Designing a minibinder against a TPM domain-containing protein from Luteolibacter pohnpeiensis

Target sequence: MSVPPPKKEKKYRARSMAAGAVFCPSCGYRLKDRDRDHETGCCPACGFSGQDTMSLFPYLPPLLEQVTDTANLFSAADVKLIEKEIKRFQRAFPQFHWRVATANLNEHESPSLFAFWLLNVSGLGSDERMENRPWTILLVILRDGSVALAPGYAAEIWLAADRWGKLLAELNRDVRRRNYGPGVRDFIARGALLMGKAWTSANRIVQRKSKRPSFLS

Starting minibinder: SLRDMLYEIAEKVNEETAKGNGIEFIEKAIKALKEIKGEYSEDQQELIELFIDGLRKQKEALENA

A model of the two together, with the target as the first chain:
């Protein structure tokens, strides 16, 4: 059953389920490609759709800069090193636009829902006019030690976000040890290395076959 | 699905870049995507255009390396 597309005055709001969700941000169900289709997608387990996004949290949508350290987790030196690592990543993969944010959430608020909400409702600074939200990678670090990654719709496809789980676990350990700046810097650097590796068939042997355009073989 | 195809293109870009063929592969991918775009819904065409923009930027980065 398809849902009519929303008005196009703000494209990034119309793409809520497509905006970087490998797992449903509401219930954790692993989404299939059809579930993420921005024309028809909703979570088959709980019904969450992109139209729910604006009301997920009662907070005012913030303006995000490249690093937005609301929870005061980074020293000034940390911020500079994170920005340098982002610049290095974006020099190699210039379609991507990193945003790193820290925040405090109430104990029962979901980090993944918050990161998803923040990606979709925030202002993205001076380059918002270039419609960069689909290529944005948002990393959220919470004071309680939780981490969440919310890539935009296009970025999610390119990142193969399901392959980043080990890096997220490593970052979570760093954050829980209060190693915030170096942890984030290492995460970004190792993410760039992950993206630069050739596709390994050993890690993909168990993948189900899919129809391929002829130029991919 | 469209998402699966775009994912495979991104993986192949990385593979071909490691072999030194990234620019050539990106050019082929952009051409193929333009040829099939019309078979997709309006919202899917927007995704294809965004992905083409990403491929162009990656090509530029490789050309300037």
């Amino acid at each position: 059953m398809s849902v009519p597309p929303p008005k196009k005055e703000k494209k990034y709001r119309a793409r809520s389920m497509a905006a970087g969700a490998v797992f449903c941000p509401s219930c954790g169900y692993r989404l299939k490609d059809r579930d993420r289709d921005h024309e028809t997608g909703c979570c088959p387990a709980c019904g969450f759709s992109g139209q729910d996004t604006m009301s997920l949290f009662p907070y005012l949508p913030p303006l995000l800069e490249q690093v937005t350290d609301t929870a005061n987790l980074f020293s000034a030196a940390d911020v500079k090193l994170i920005e340098k690592e982002i610049k290095r990543f974006q020099r190699a993969f210039p379609q991507f636009h990193w945003r790193v944010a820290t925040a405090n959430l109430n104990e029962h608020e979901s980090p993944s829902l918050f990161a998803f909400w923040l990606l979709n409702v925030s202002g993205l600074g001076s380059d918002e006019r270039m419609e960069n939200r689909p290529w944005t990678i948002l990393l959220v670090i919470l004071r309680d030690g939780s981490v969440a990654l919310a890539p935009g719709y296009a970025a999610e496809i390119w990142l193969a976000a399901d392959r980043w789980g080990k890096l997220l676990a490593e970052l979570n350990r760093d954050v829980r040890r209060r190693n915030y700046g170096p942890g984030v810097r290492d995460f970004i650097a190792r993410g760039a290395l992950l993206m630069g590796k050739a596709w390994t068939s050993a890690n993909r042997i168990v993948q189900r076959k899919s129809k391929r355009p002829s130029f991919l073989s | 699905s469209l998402r699966d195809m775009l994912y495979e293109i991104a993986e192949k870009v990385n593979e071909e870049t490691a072999k030194g063929n990234g620019i050539e592969f990106i050019e082929k991918a952009i051409k193929a995507l333009k040829e099939i775009k019309g078979e997709y819904s309006e919202d899917q065409q927007e995704l294809i255009e965004l992905f083409i923009d990403g491929l162009r930027k990656q090509k530029e980065a490789l050309e300037n390396a």

Every structure and outcome here is a computed prediction, with no experiment to confirm it.

1. The first change is Q58E, in the binder's third helix. Gln58 hydrogen bonds to the backbone of target Ala92 and rests against target Phe93 and Trp158. The variant underperforms the starting design in silico by a wide margin, so the start remains the current lead. No reliable bound arrangement emerges. Glutamate has nearly the shape of glutamine, but it cannot donate a hydrogen bond, and its charge is probably costly to bury beside aromatic rings.

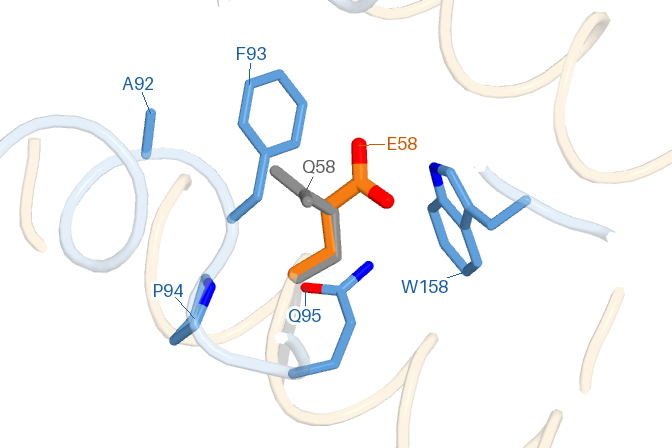
Q58E laid onto the earlier design's pose, with the old side chain in gray, the new one in orange, and target residues including Ala92, Phe93 and Trp158 in blue. Here and below, any dashes link polar atoms that lie close in one sampled model; the text counts only contacts that most of the models share.

2. G54I puts a branched side chain on the third helix, where Gly54 only grazes target Gln95, Trp135 and Trp158. In silico, this variant badly underperforms the current lead. It cannot be placed on the target with confidence. A likely reading is that glycine lets the helix lie close to the two tryptophans, leaving too little room for isoleucine.

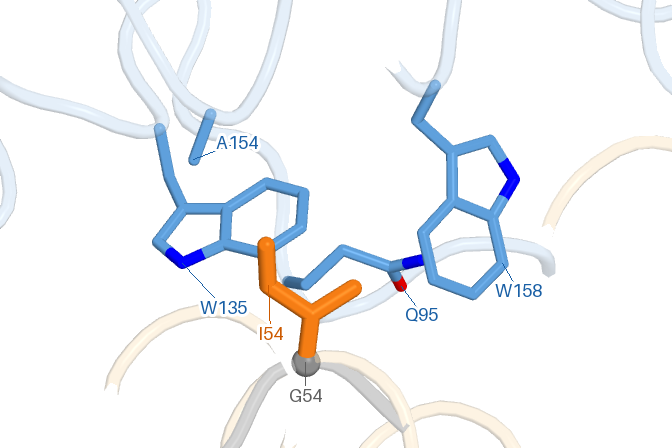
G54I laid onto the earlier pose, beside target Gln95, Trp135, Ala154 and Trp158.

3. In the first helix, A10N replaces an alanine that sits against target Trp158. The result underperforms heavily in silico. Asn10 keeps that contact and hydrogen bonds to the tryptophan's backbone, while binder Leu50 reaches target Ala154. However, binder Arg3 leaves target Ile157, and the hydrogen bonds from the binder's Leu50 backbone to target Trp135 and from binder Gln58 to target Ala92 disappear. Fitting a polar amide here seems to cost more than it earns.

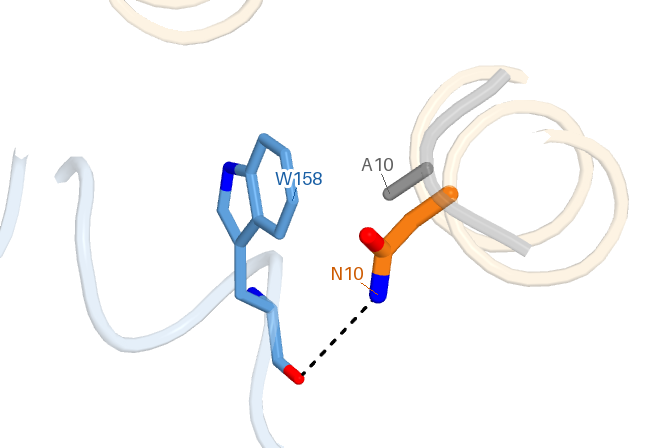
A10N next to target Trp158.

4. Binder Tyr7, also in the first helix, lies against target Ala160 and Arg204, and Y7D exchanges it for a short acid. This variant underperforms the current lead in silico, and the gap is large. The prediction settles on no dependable pose. Presumably the ring covers surface that aspartate cannot reach, and a new negative charge may be unwelcome too.

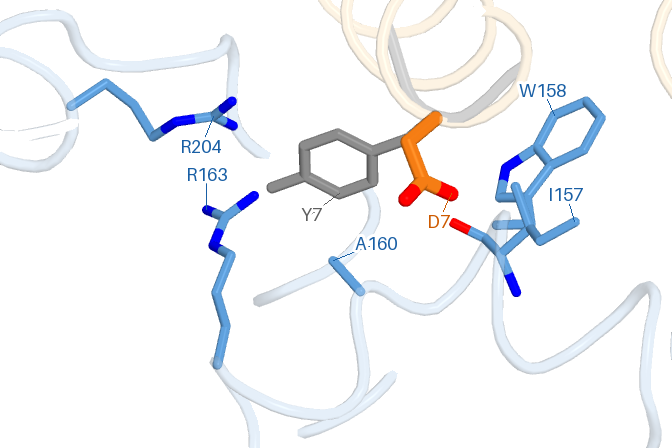
Y7D laid onto the earlier pose, among target Ile157, Trp158, Ala160, Arg163 and Arg204.

5. E11Q neutralizes a first-helix glutamate that forms a salt bridge with target Arg163 and leans on target Trp199. The variant outperforms the start in silico and becomes the current lead. Gln11 makes only light contact with target Trp158, Ala198 and Trp199, and the salt bridge between binder Glu8 and target Arg212 is lost as well. The contacts therefore do not explain the gain. Possibly a neutral amide is easier to accommodate beside this largely nonpolar patch.

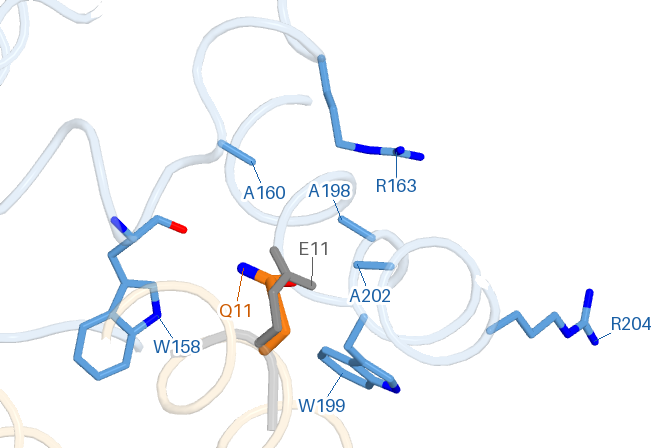
E11Q with surrounding target residues, including Trp158, Arg163, Ala198 and Trp199.

6. With E11Q carried forward, K57F alters a third-helix lysine that lies along target Pro94 and Gln95. It underperforms the current lead sharply in silico. Phe57 retains only the Gln95 contact and the binder shifts, so target Trp135 loses both its hydrogen bond to the backbone of binder Leu50 and its contact with binder Phe51. A rigid ring may be unable to follow the surface as the slender lysine does.

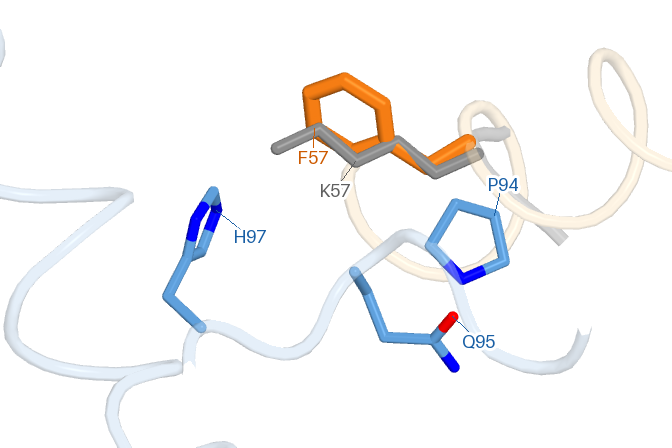
K57F beside target Pro94, Gln95 and His97.

7. A10P places proline in the first helix, where Ala10 touches target Trp158. In silico the variant outperforms the current lead and replaces it, so later variants carry both A10P and E11Q. Pro10 still meets Trp158. Binder Tyr7 gains a hydrogen bond to target Glu156, binder Glu8 regains its salt bridge with target Arg212, and binder Asn14 settles against target Gly196. Proline usually disrupts helices, but here its compact, nonpolar ring may suit the tryptophan while adjusting the helix in a way that helps its neighbors.

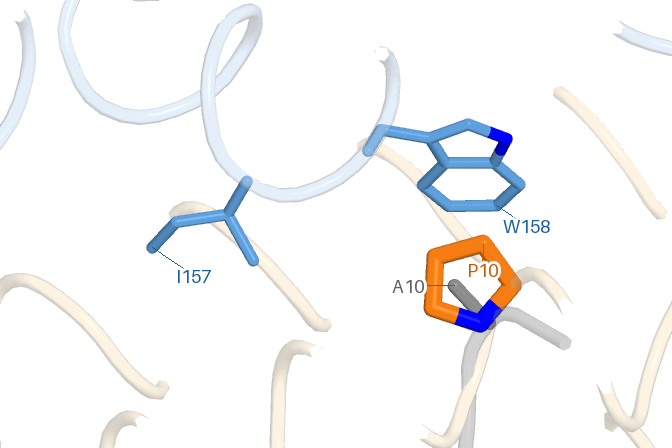
A10P against target Ile157 and Trp158.

8. L50A trims a third-helix leucine that contacts target Pro134 and Tyr153. The variant performs about level with the current lead in silico and is not kept. Ala50 still touches Pro134, and its backbone hydrogen bonds to target Trp135. The Tyr153 contact goes, as do those of binder Lys12 with target Leu216 and binder Gln58 with target Phe93. The remaining methyl group and the hydrogen bond appear to be enough to offset these losses.

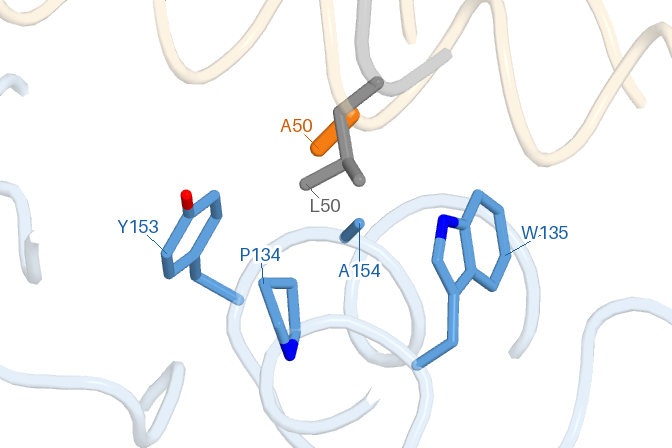
L50A with target Pro134, Trp135, Tyr153 and Ala154.

9. In the second helix, A32G removes the methyl group with which Ala32 meets target Phe215. This change makes the design underperform severely in silico, with no trustworthy placement of the binder. Glycine gives up a nonpolar contact and also makes a helix more flexible, and either effect could be responsible.

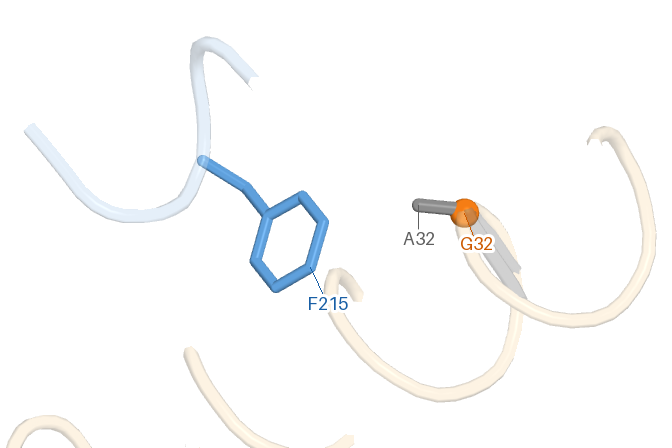
A32G laid onto the earlier pose, next to target Phe215.

10. R3S shortens a residue early in the first helix. Arg3 forms a salt bridge with target Glu156 and touches target Ile157, while sitting near the like charge of target Arg36. The outcome in silico is essentially a tie, and the current lead stays. Ser3 just brushes target Asp33 and Ile157. Binder Leu6 loses its Ile157 contact, and binder Tyr7 moves its hydrogen bond from Glu156 to target Asp162. Arginine's attractions and its repulsion may roughly cancel.

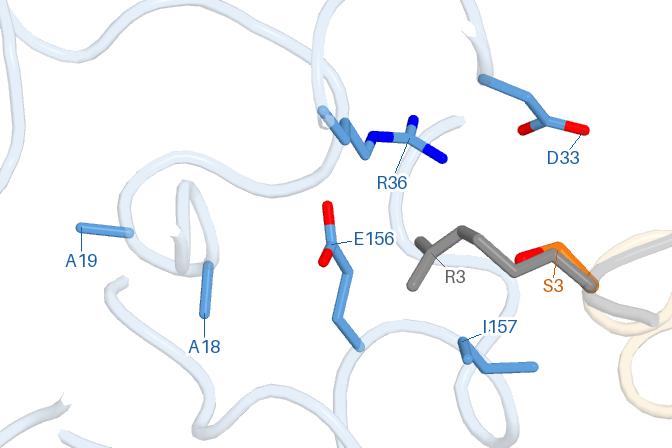
R3S near target residues including Asp33, Arg36, Glu156 and Ile157.

11. G54M introduces a flexible, unbranched side chain where Gly54 of the third helix skims target Gln95, Trp135 and Trp158. Against the current lead, it underperforms greatly in silico. As with isoleucine, no convincing complex is predicted. Two differently shaped side chains giving the same result suggest that the problem is added volume.

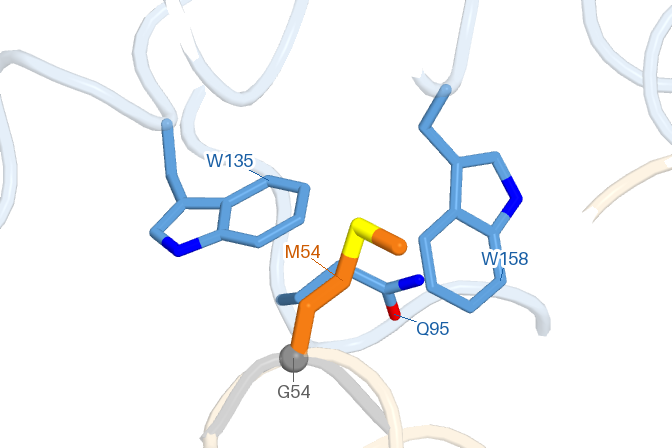
G54M laid onto the earlier pose, with target Gln95, Trp135 and Trp158.

12. Met5 in the binder's first helix rests on target Pro213, and M5L swaps it for another hydrophobic residue. The variant underperforms in silico by a large amount. Leu5 keeps Pro213 and adds target Leu216, but the binder moves, losing the hydrogen bonds from its Tyr7 to target Glu156 and from its Gln58 to target Gln95. The branched leucine may fit only by displacing the rest of the interface.

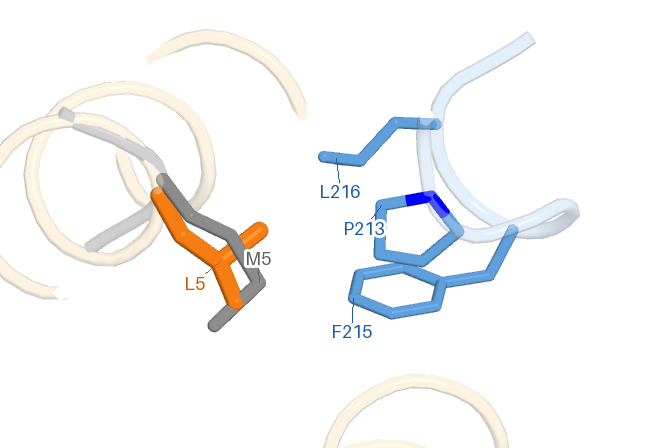
M5L with the old binder laid onto the new pose, beside target Pro213, Phe215 and Leu216.

13. K57R changes the third-helix lysine that runs along target Pro94 and Gln95 to the other strongly basic residue. In silico, it underperforms the current lead drastically, and its position on the target is uncertain. Positive charge alone is evidently not enough. Since phenylalanine also fares poorly, the site may favor lysine's narrow chain over a broad, flat group.

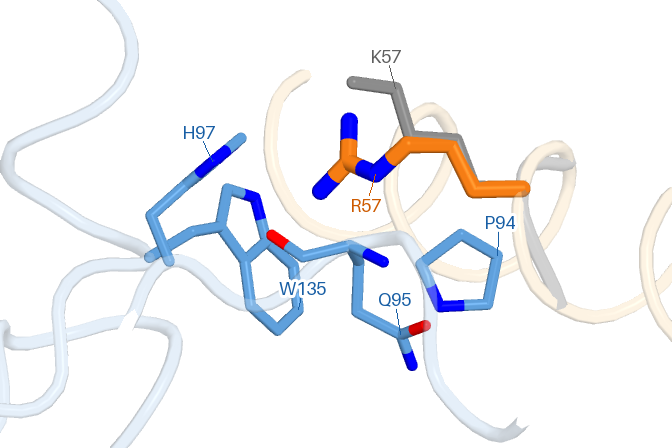
K57R laid onto the earlier pose, with target Pro94, Gln95, His97 and Trp135.

14. L50G removes the third-helix side chain that touches target Pro134 and Tyr153. The variant strongly underperforms in silico and yields no well-defined complex. Because alanine is tolerated, losing leucine's bulk is unlikely to be the whole cause. The position probably needs at least a methyl group, to touch Pro134, to support the helix, or both.

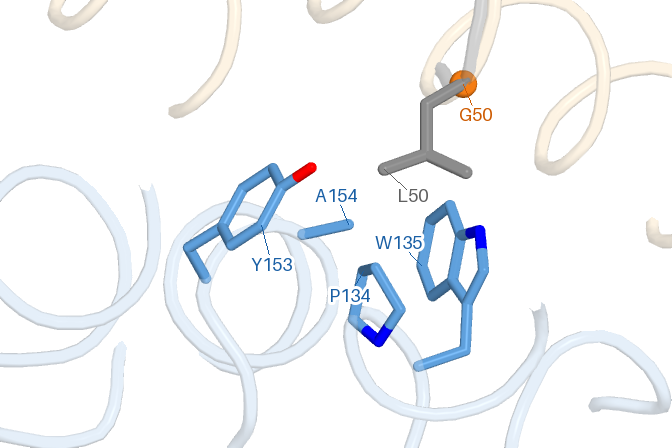
L50G laid onto the earlier pose, near target Pro134, Trp135, Tyr153 and Ala154.

15. Binder Asp43, in the third helix, sits close to another acid, target Glu39, and D43G takes its side chain away. The design underperforms the current lead by a long way in silico. Gly43 has no consistent contact with the target, the pose changes, and binder Tyr7 and Gln58 lose their hydrogen bonds to target Glu156 and Gln95, respectively. Any relief of repulsion may be outweighed by the loss of a structural role for aspartate within the binder.

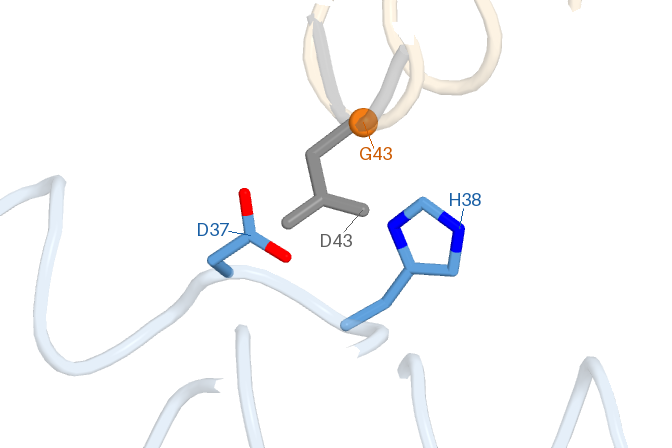
D43G with the old binder laid onto the new pose, near target Asp37 and His38.

16. D43L replaces the same aspartate near target Glu39 with a nonpolar, helix-favoring residue. Here too the variant underperforms steeply in silico, and no credible pose is found. Glycine's flexibility therefore cannot account for both results. Something about aspartate itself seems to matter, although its contacts with the target do not reveal what.

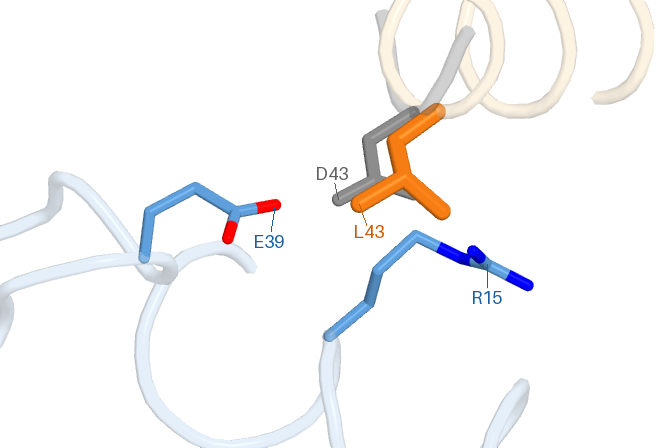
D43L laid onto the earlier pose, with target Arg15 and Glu39.

17. L6V shortens a first-helix leucine that presses against target Ile157. In silico this variant underperforms the current lead by a wide margin, leaving the bound arrangement unresolved. Valine has less reach and, because it branches next to the backbone, is less comfortable in a helix. Both could plausibly contribute.

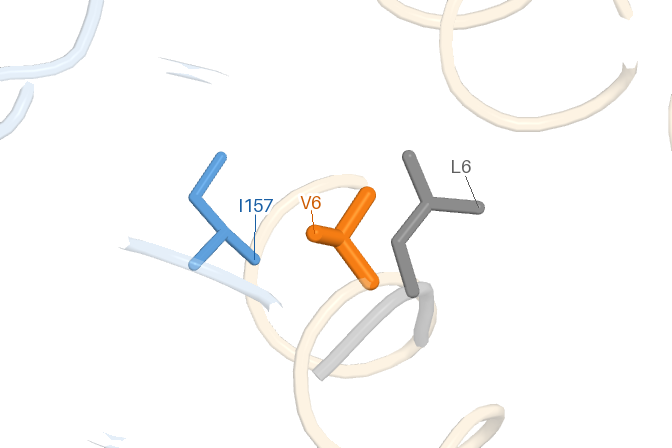
L6V beside target Ile157.

18. E15D shortens a first-helix acid that makes only glancing contact with target Ala198 and Trp199. The variant roughly matches the current lead in silico and is not adopted. Asp15 lies against Trp199 and hydrogen bonds to its backbone. The added contacts bring no clear benefit, perhaps because a hydrogen bond at the edge of an interface largely replaces one made with water.

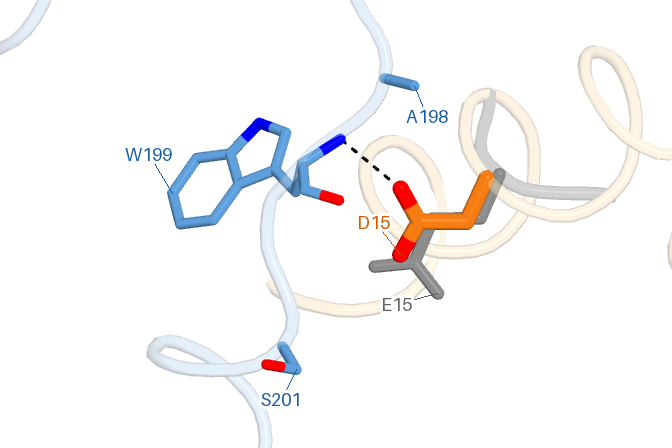
E15D with target Ala198, Trp199 and Ser201.

The best design overall is variant 7, which carries A10P and E11Q. It far outperforms the starting design in silico, and its interface is predicted with confidence.

Final minibinder: SLRDMLYEIPQKVNEETAKGNGIEFIEKAIKALKEIKGEYSEDQQELIELFIDGLRKQKEALENA

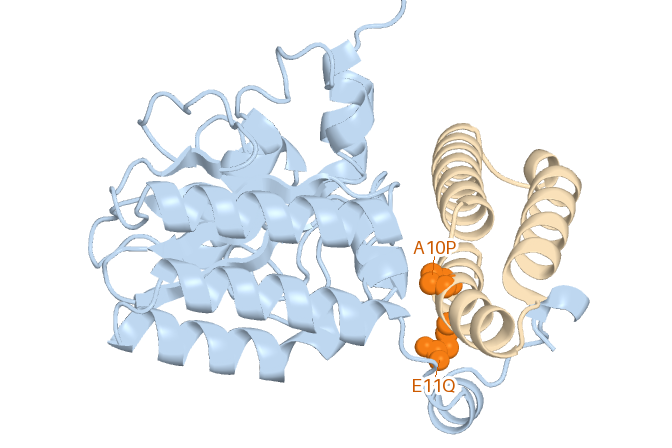
The whole final complex, with the target in pale blue, the binder in pale orange, and the side chains changed by A10P and E11Q as orange spheres.

The predictions favor a close, mostly nonpolar fit around target Ile157 and Trp158. Binder Leu6, Tyr7, Leu47 and Phe51 cover the isoleucine, while binder Pro10, Phe51, Leu55 and Gln58 surround the tryptophan. A second patch, target Pro213, Phe215 and Leu216, meets binder residues including Met5, Ile9, Phe25 and Ala32. Several of these positions are never varied, so their importance is inferred from contacts alone.

On the binder, the preferred side chains are a flexible methionine at 5, leucine at 6, an aromatic tyrosine at 7, a compact nonpolar residue at 10 (proline is the best of those tried), and neutral amides at 11 and 58. The predictions also favor keeping Ala32, Asp43, Gly54 and Lys57. There is more freedom at 3, 15 and 50, which accept serine, aspartate and alanine, respectively.

The changes to avoid, by the same predictions, are bulk at 54, acids at 7, 11 or 58, asparagine at 10, and glycine at 32, 43 or 50. Even conservative swaps at 5, 6 and 57 are costly. In these models, preserving the fit of the whole binder counts for more than adding a local contact or removing an apparent charge clash.